Scientist: The only tryptophan in our target, the DNA repair protein RadC from Bacteroidota, sits in a loop at the binding site, just past a pair of asparagines. We start from a helical minibinder of 82 residues.

The target sequence, possibly one domain of the protein, is: MEKLQDQISLYHVSEINVTYRPKFKASERPKVSTSKEVYDILFNNWDLDKIELLEQFKILLLNRANRVIGIYEVSSGGMAGTVADPKLIFSTALKACASSIILSHNHPSGNLKPSEADIVLTHKLKNAGSFLDIAVLDHLIMTSEGYYSFEDEGII

The starting binder is: SDAEKIRRLLEGFERRYEEARKEQPEVAVLLEGSVEQYRRLLREAEESGDWEEYAARAARRFDRIARLLEERGVSVEDIRPR

The predicted pose of the binder on its target:
């Protein structure tokens, strides 16, 4: 039945529709207020067999009430350091109607110290978000044993 | 079987998620992460055929996640496979 309704009229140009359909009521989404809460959410979502093996970059999407909308994996793998395309990050955030995001990536080595590249990337993404009114609230470096929060350490 | 161990973990976290979803959203979001990861482990085990390896991964994950949930006052020991 639905297959017959999938045809696109060749008389018109393609249409692009943007819709938002939340899975849960707002009251069913948790608020986050501390970096530890954010870490716990991300850790429970992380592939723990890969956290010491390869770098993955994820974002936590938040609404205006700081409630969790979802988690999006931006990139996975590579030895060349963290790659996080602002176009992928902010197109996802806009489609999800996020008001803010939290950046995260793991250090397979277990080293919690951010690299120069991590710091430069974080500031680049924060600047990009400011033009879209999407706040970058924090960046967490994830390891199997703990985390480093840019906001907690005063460098965001 | 190794497959049953993974399926029992997934089903157990799914039940706990549904119980928490309406009244305990902060617990529910953690449980949802576990549901997603056990679904992934099951799918990858099916694709690879490496049931023994993936059952071991599922058990190791359970041990790590159970400790984190206990810190939040949430026990999942009734889900632990035998």
């Amino acid at each position: 039945m639905e297959k017959l309704q999938d045809q696109i009229s060749l008389y018109h140009v393609s249409e692009i529709n943007v819709t938002y359909r939340p899975k849960f009521k707002a009251s069913e989404r948790p608020k986050v207020s501390t970096s530890k809460e954010v870490y716990d959410i991300l850790f429970n979502n992380w592939d723990l067999d890969k956290i010491e093996l390869l770098e993955q970059f994820k974002i936590l999407l938040l609404n205006r009430a700081n409630r969790v909308i979802g988690i999006y994996e931006v990139s996975s793998g590579g030895m060349a350091g963290t790659v996080a395309d602002p176009k992928l990050i902010f197109s996802t955030a806009l489609k999800a109607c996020a008001s803010s995001i939290i950046l995260s990536h793991n250090h397979p080595s277990g080293n919690l110290k951010p690299s120069e590249a991590d710091i430069v990337l974080t500031h680049k993404l924060k600047n990009a978000g400011s033009f879209l009114d999407i706040a970058v609230l924090d960046h967490l470096i994830m390891t199997s044993e703990g985390y480093y929060s840019f906001e907690d350490e005063g460098i965001i | 079987s190794d497959a049953e161990k993974i399926r029992r973990l997934l089903e157990g976290f799914e039940r706990r998620y549904e119980e928490a979803r309406k009244e305990q959203p902060e617990v529910a979001v953690l449980l949802e992460g576990s549901v997603e990861q056990y679904r992934r482990l099951l799918r990858e085990a099916e694709e690879s055929g490496d049931w023994e390896e993936y059952a071991a991964r599922a058990a190791r994950r359970f041990d790590r996640i159970a400790r984190l949930l206990e810190e939040r006052g949430v026990s999942v020991e009734d889900i632990r496979p035998r």

Colleague: That tryptophan is Trp46. The binder meets the site mainly with its second and third helices. Every structure and every effect on binding here is computed, not measured.

Scientist: What happens if we mutate the binder's leucine 30 to isoleucine and arginine 64 to asparagine?

Colleague: That mutant is a far poorer predicted binder than the start. Leu30, in the second helix, lies against target Asp40, Ile41 and Asn44, while Arg64, in the third, hydrogen-bonds to the backbone of target Ser144. The mutant has no reliable pose, and either altered branching or lost reach could be responsible.

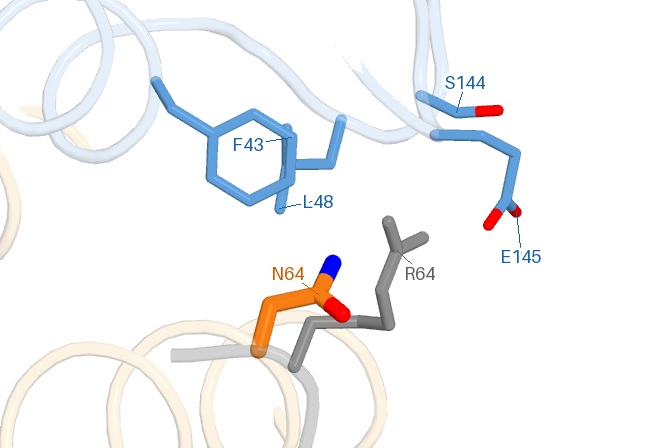
Arginine 64 to asparagine is overlaid on the earlier pose near target Phe43, Leu48 and Ser144, with the old side chain gray, the new one orange and target residues blue. Each close-up shows one of several predicted models, with close polar atoms joined by dashes; the discussion ignores those that don't recur across predictions.

Scientist: And arginine 21 to lysine with arginine 40 to alanine?

Colleague: It scores far below the start. Arg21, in the first helix, forms a salt bridge with target Glu28, and Arg40, in the second, forms one with target Asp47. Lysine keeps the charge and alanine removes it, but with both changed and no trustworthy pose, neither can be singled out.

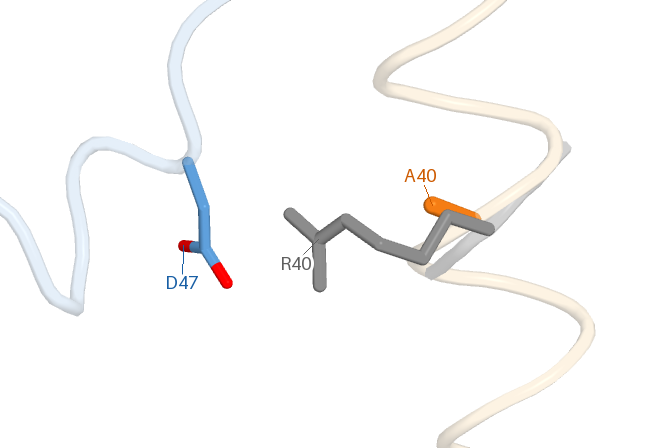
Arginine 40 to alanine is overlaid on the earlier pose beside target Asp47.

Scientist: What about valine 29 to isoleucine, in the second helix?

Colleague: This is predicted to bind more tightly, and it becomes the best design so far. Valine touches target Pro30 and Ile41. Isoleucine keeps both and also reaches target Val68, so its extra carbon probably fills out this hydrophobic patch. The binder's Glu32 also gains a salt bridge with target Arg29.

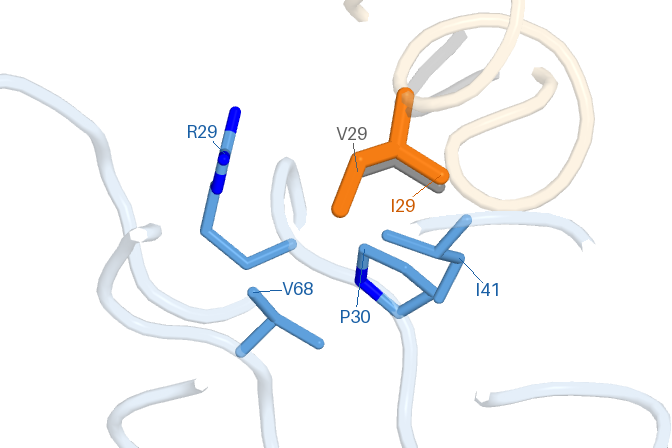
Valine 29 to isoleucine is shown with target Arg29, Pro30, Ile41 and Val68.

Scientist: With Ile29 in place, how does arginine 57 to lysine fare?

Colleague: It is expected to hurt badly. Arg57, in the third helix, rests against target Asp49, and with lysine the binder can't be placed reliably. The charge is the same, so shape or hydrogen bonding may matter, though the contacts don't settle it.

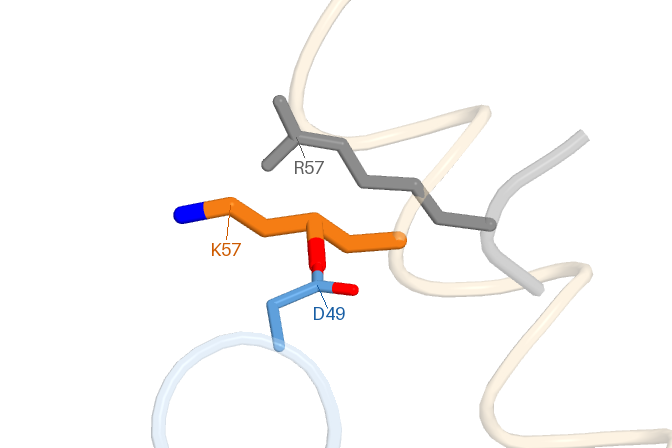
Arginine 57 to lysine is shown beside target Asp49.

Scientist: Further along that helix, glutamate 71 to proline?

Colleague: That is predicted to be very harmful. Glu71 only grazes target Lys36 in the best design so far, yet the mutant has no dependable pose. Proline lacks the backbone hydrogen that a helix needs, so the likely damage is to the helix itself.

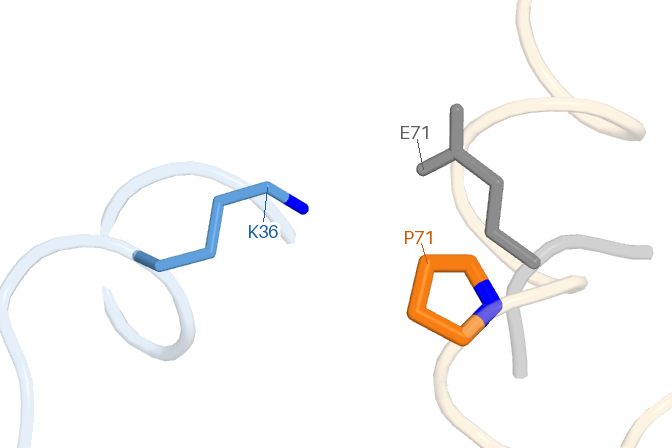
Glutamate 71 to proline is shown near target Lys36.

Scientist: How about glutamate 26 to asparagine, early in the second helix?

Colleague: It is predicted to be harmless but no real help, so we keep the glutamate. Glu26 just brushes target Pro30. Asparagine sits more closely against it and hydrogen-bonds to the backbone of target Lys31, which shows that an added contact need not improve a design.

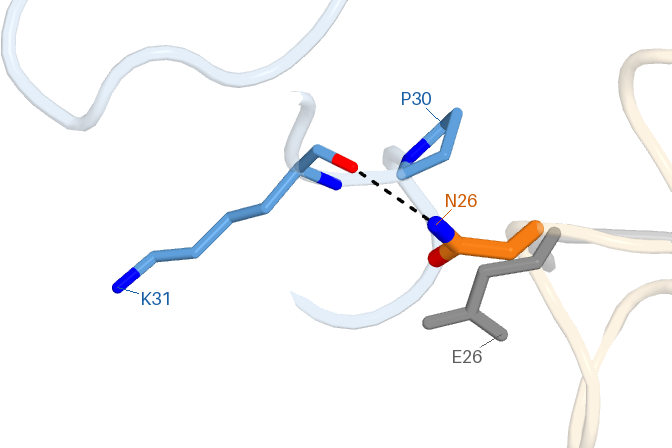
Glutamate 26 to asparagine is shown with target Pro30 and Lys31.

Scientist: Suppose we change arginine 57 to glutamine and isoleucine 65 to valine, both in the third helix.

Colleague: The pair makes a better predicted binder, and both carry forward. Gln57 lies against target Asp49 as arginine did. Ile65 pressed on target Phe43 and Asn44, whereas the smaller valine only skims Asn44 and Leu48. The binder's Arg64 gains a salt bridge with target Glu52, although binder Arg40 and Glu53 now approach like charges, target Lys50 and Asp49 respectively. The helix may settle differently, but neither mutation can claim the credit alone.

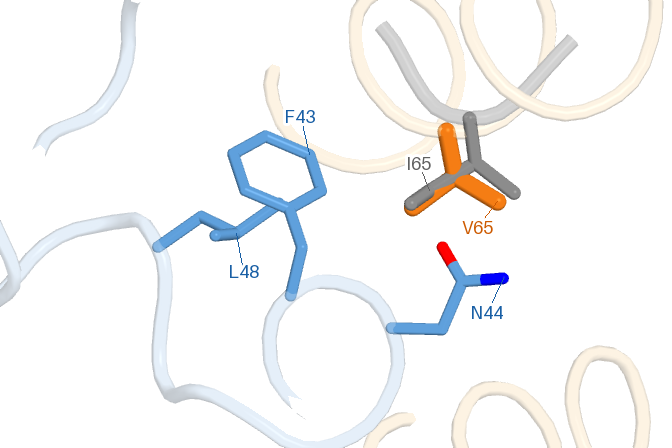
Isoleucine 65 to valine is shown with target Phe43, Asn44 and Leu48.

Scientist: What does serine 34 to asparagine do, in the second helix?

Colleague: This mutant scores far below the best design so far. Ser34 has only a glancing contact with target Asn44, and asparagine here leaves no credible pose. So light a contact doesn't explain so large a drop.

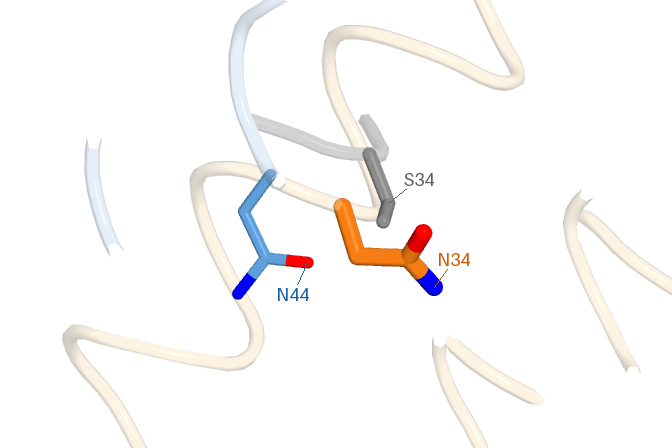
Serine 34 to asparagine is shown beside target Asn44.

Scientist: And glutamate 26 to asparagine together with glutamine 57 to lysine?

Colleague: The combination is predicted to bind much more weakly. Asn26 moves closer against target Pro30 and Lys57 still meets target Asp49, but the salt bridge from binder Arg64 to target Glu52 disappears, along with those like-charge approaches. Lysine is the likelier cause, since it fared badly on its own earlier while Asn26 made little difference.

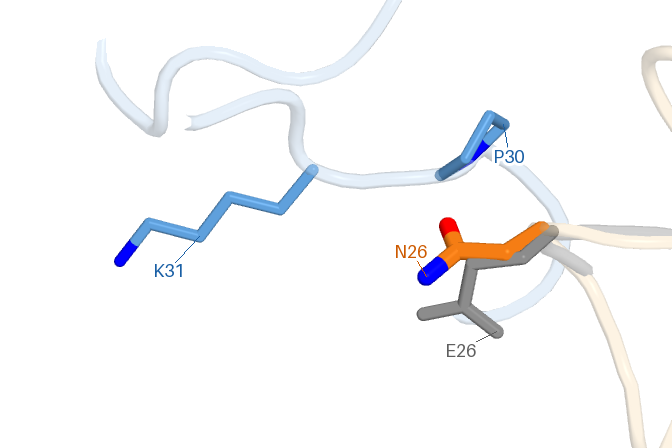
Glutamate 26 to asparagine is shown near target Pro30 and Lys31.

Scientist: What about leucine 68 to isoleucine, in the third helix?

Colleague: It is a poorer predicted binder, so leucine stays. Both side chains lie against target Asp40 and Phe43, and the binder's Val65 even gains closer contact with target Asn44. The contacts don't account for the loss. Isoleucine branches next to the backbone, which may suit this helical position less well.

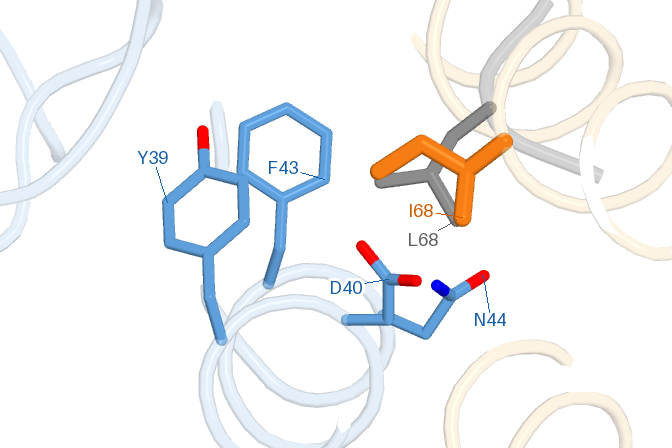
Leucine 68 to isoleucine is shown with target Tyr39, Asp40, Phe43 and Asn44.

Scientist: How does serine 34 to threonine do?

Colleague: It is expected to hurt a great deal. Serine's light touch on target Asn44 gives way to no reliable pose at all. Threonine keeps the hydroxyl, and its added branch might sit awkwardly in the helix, but that is only an inference.

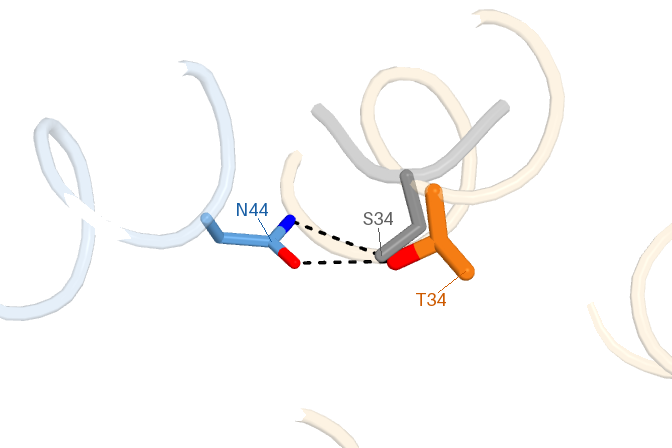
Serine 34 to threonine is shown beside target Asn44.

Scientist: Take lysine 22 to glutamate, in the loop after the first helix, with serine 34 to asparagine.

Colleague: Together they are predicted to be helpful, giving a new best design so far. Asn34 now hydrogen-bonds to target Asn44, and their backbones bond as well, a natural pairing for amides. Binder Ile29 regains close contact with target Val68, while binder Arg64 leaves target Phe43. Lys22 hardly met target Glu28, and Glu22 puts a like charge near it. Since Asn34 alone did badly in the same background, it seems to depend on Glu22, for reasons the contacts don't reveal.

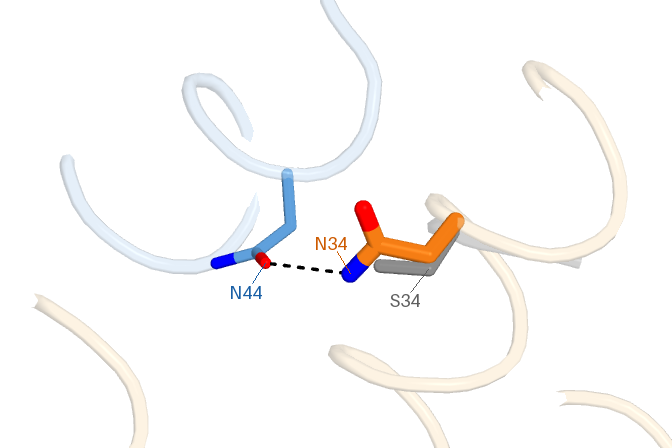
Serine 34 to asparagine is shown with target Asn44.

Scientist: From that design, what about glutamine 37 to tryptophan, in the second helix?

Colleague: The mutant is predicted to bind far more weakly. Gln37 hydrogen-bonds to the backbone of target Asn45 and nestles against Asn45 and Trp46. With tryptophan, no convincing pose remains. The big ring probably can't fit where the slim amide did, or make the same bond.

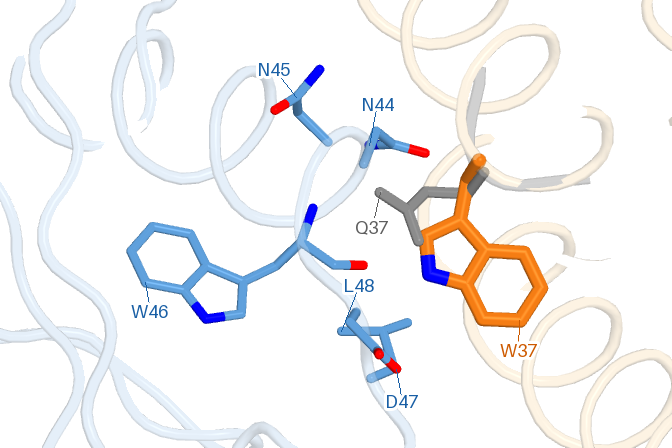
Glutamine 37 to tryptophan is overlaid on the earlier pose near target Asn45, Trp46 and Asp47.

Scientist: And asparagine 34 to glutamate with arginine 64 to threonine?

Colleague: That scores far below the best design so far. Asn34 was bonded to target Asn44, while Arg64 lay along target Leu48, bonded to its backbone and paired with Glu52. The mutant's placement is unreliable. Glutamate's side chain can't donate a hydrogen bond and threonine lacks arginine's reach and charge, so either could matter.

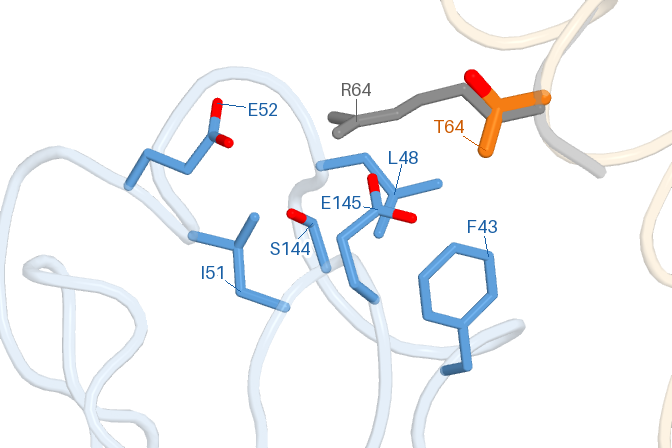
Arginine 64 to threonine is overlaid on the earlier pose near target Leu48, Ile51 and Glu52.

Scientist: What if we change glutamate 32 to tyrosine and glycine 33 to serine, in the second helix?

Colleague: This is predicted to be very harmful. Glu32 has its salt bridge with target Arg29, and Gly33 just meets target Asn44 and Asn45. Tyrosine gives up the charge, and serine adds bulk where there may be little room. Without a trustworthy pose, the effects can't be separated.

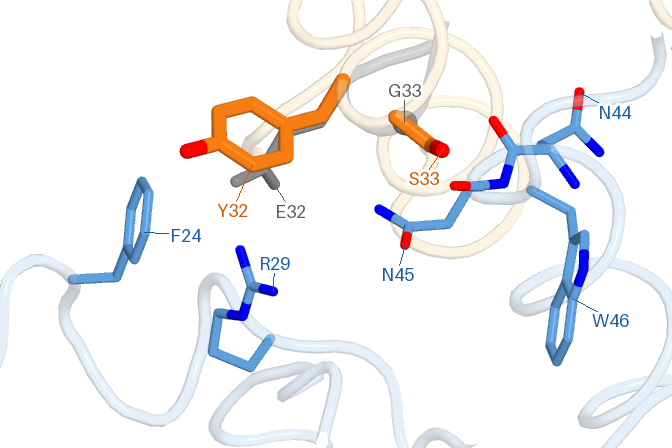
Glutamate 32 to tyrosine and glycine 33 to serine are overlaid on the earlier pose near target Arg29, Asn44 and Asn45.

Scientist: How about arginine 21 to glutamate with isoleucine 29 to glutamate?

Colleague: It is a much poorer predicted binder, and its position on the target is uncertain. Arg21 paired with target Glu28, which a glutamate should repel. Ile29 sat among target Pro30, Ile41 and Val68, where a charge would be costly to bury. Both are plausible causes.

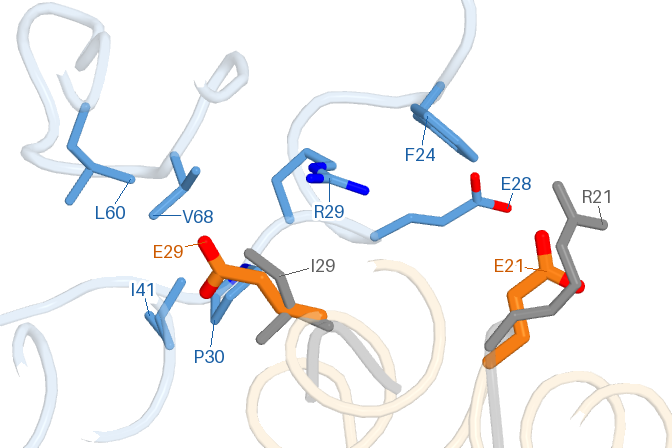
Arginine 21 to glutamate and isoleucine 29 to glutamate are overlaid on the earlier pose near target Glu28, Pro30, Ile41 and Val68.

Scientist: What does arginine 40 to tyrosine do?

Colleague: It is expected to hurt severely. Arg40 lies against target Asp47 and forms a salt bridge with it, despite the nearby target Lys50. Tyrosine leaves no dependable pose. That suggests the charge pairing is valuable, which also fits the earlier mutant containing Ala40.

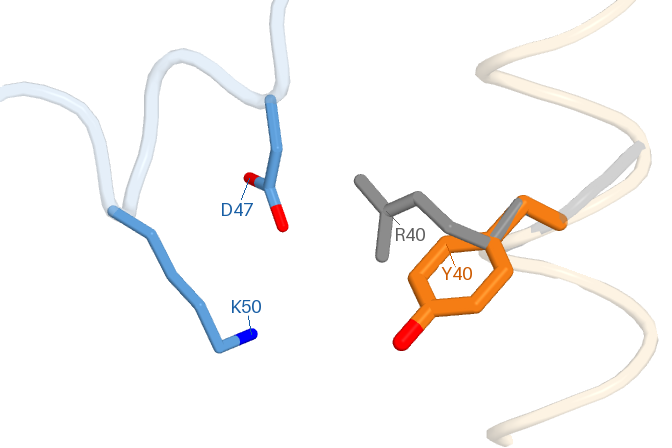
Arginine 40 to tyrosine is overlaid on the earlier pose with target Asp47 and Lys50.

Scientist: And glutamine 57 to asparagine with arginine 61 to tryptophan, in the third helix?

Colleague: The pair is predicted to bind much more weakly. Gln57 rested on target Asp49, while Arg61 hydrogen-bonded to the backbones of target Asn44 and Trp46 and lay against Leu48. The mutant can't be placed with confidence. Tryptophan is unlikely to reproduce those bonds, but the shorter asparagine may contribute too.

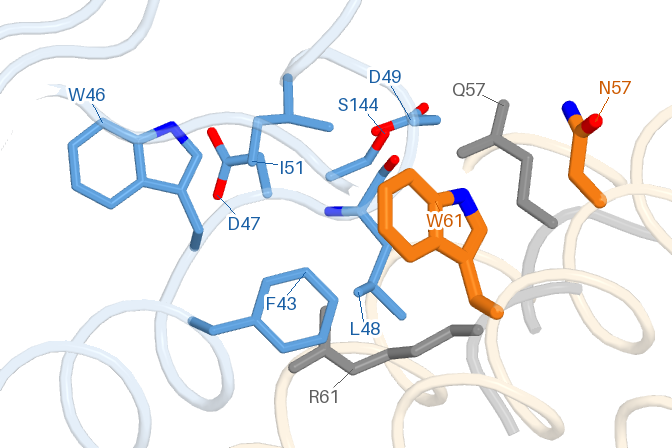
Glutamine 57 to asparagine and arginine 61 to tryptophan are shown near target Trp46, Leu48 and Asp49.

Scientist: Which design comes out best overall?

Colleague: The one carrying Glu22, Ile29, Asn34, Gln57 and Val65. It is a far better predicted binder than the start, and its modelled interface is confident.

Its sequence is: SDAEKIRRLLEGFERRYEEAREEQPEVAILLEGNVEQYRRLLREAEESGDWEEYAAQAARRFDRVARLLEERGVSVEDIRPR

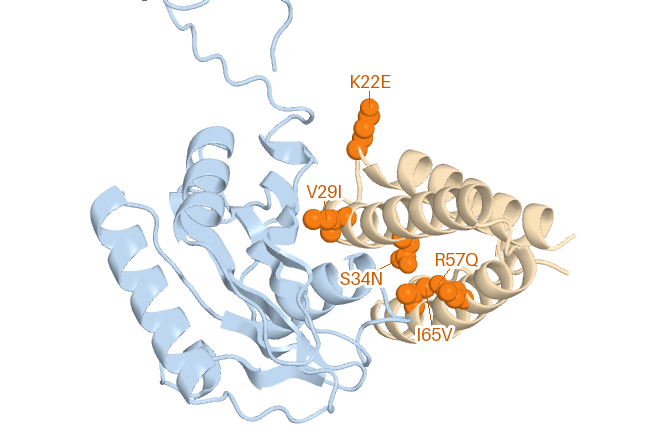
The final complex is shown with the target pale blue, the binder pale orange and the side chains that differ from the start as orange spheres.

Scientist: So what does this target want from a binder?

Colleague: The predictions favor hydrophobic side chains on its nonpolar patches: isoleucine at binder position 29 against target Pro30, Ile41 and Val68, with Leu30 beside it, and leucine at 68 against target Phe43. Along the target's stretch from Asn44 to Trp46, they favor hydrogen-bonding side chains, namely Gln37, Arg61 and Asn34, the last only in company with Glu22.

Around these, the favored design pairs charges: binder Arg40 with target Asp47, Arg21 with Glu28, Arg64 with Glu52 and Glu32 with Arg29. Of those, only Arg40 is mutated on its own, so the case for the others is less direct. Gln57 and Val65 are favored as a pair.

The predictions argue against aromatic rings at binder positions 37 and 40, lysine at 57, proline at 71, and branching next to the backbone at 34 and 68. Even a swap that keeps the charge or the size can be costly in these models.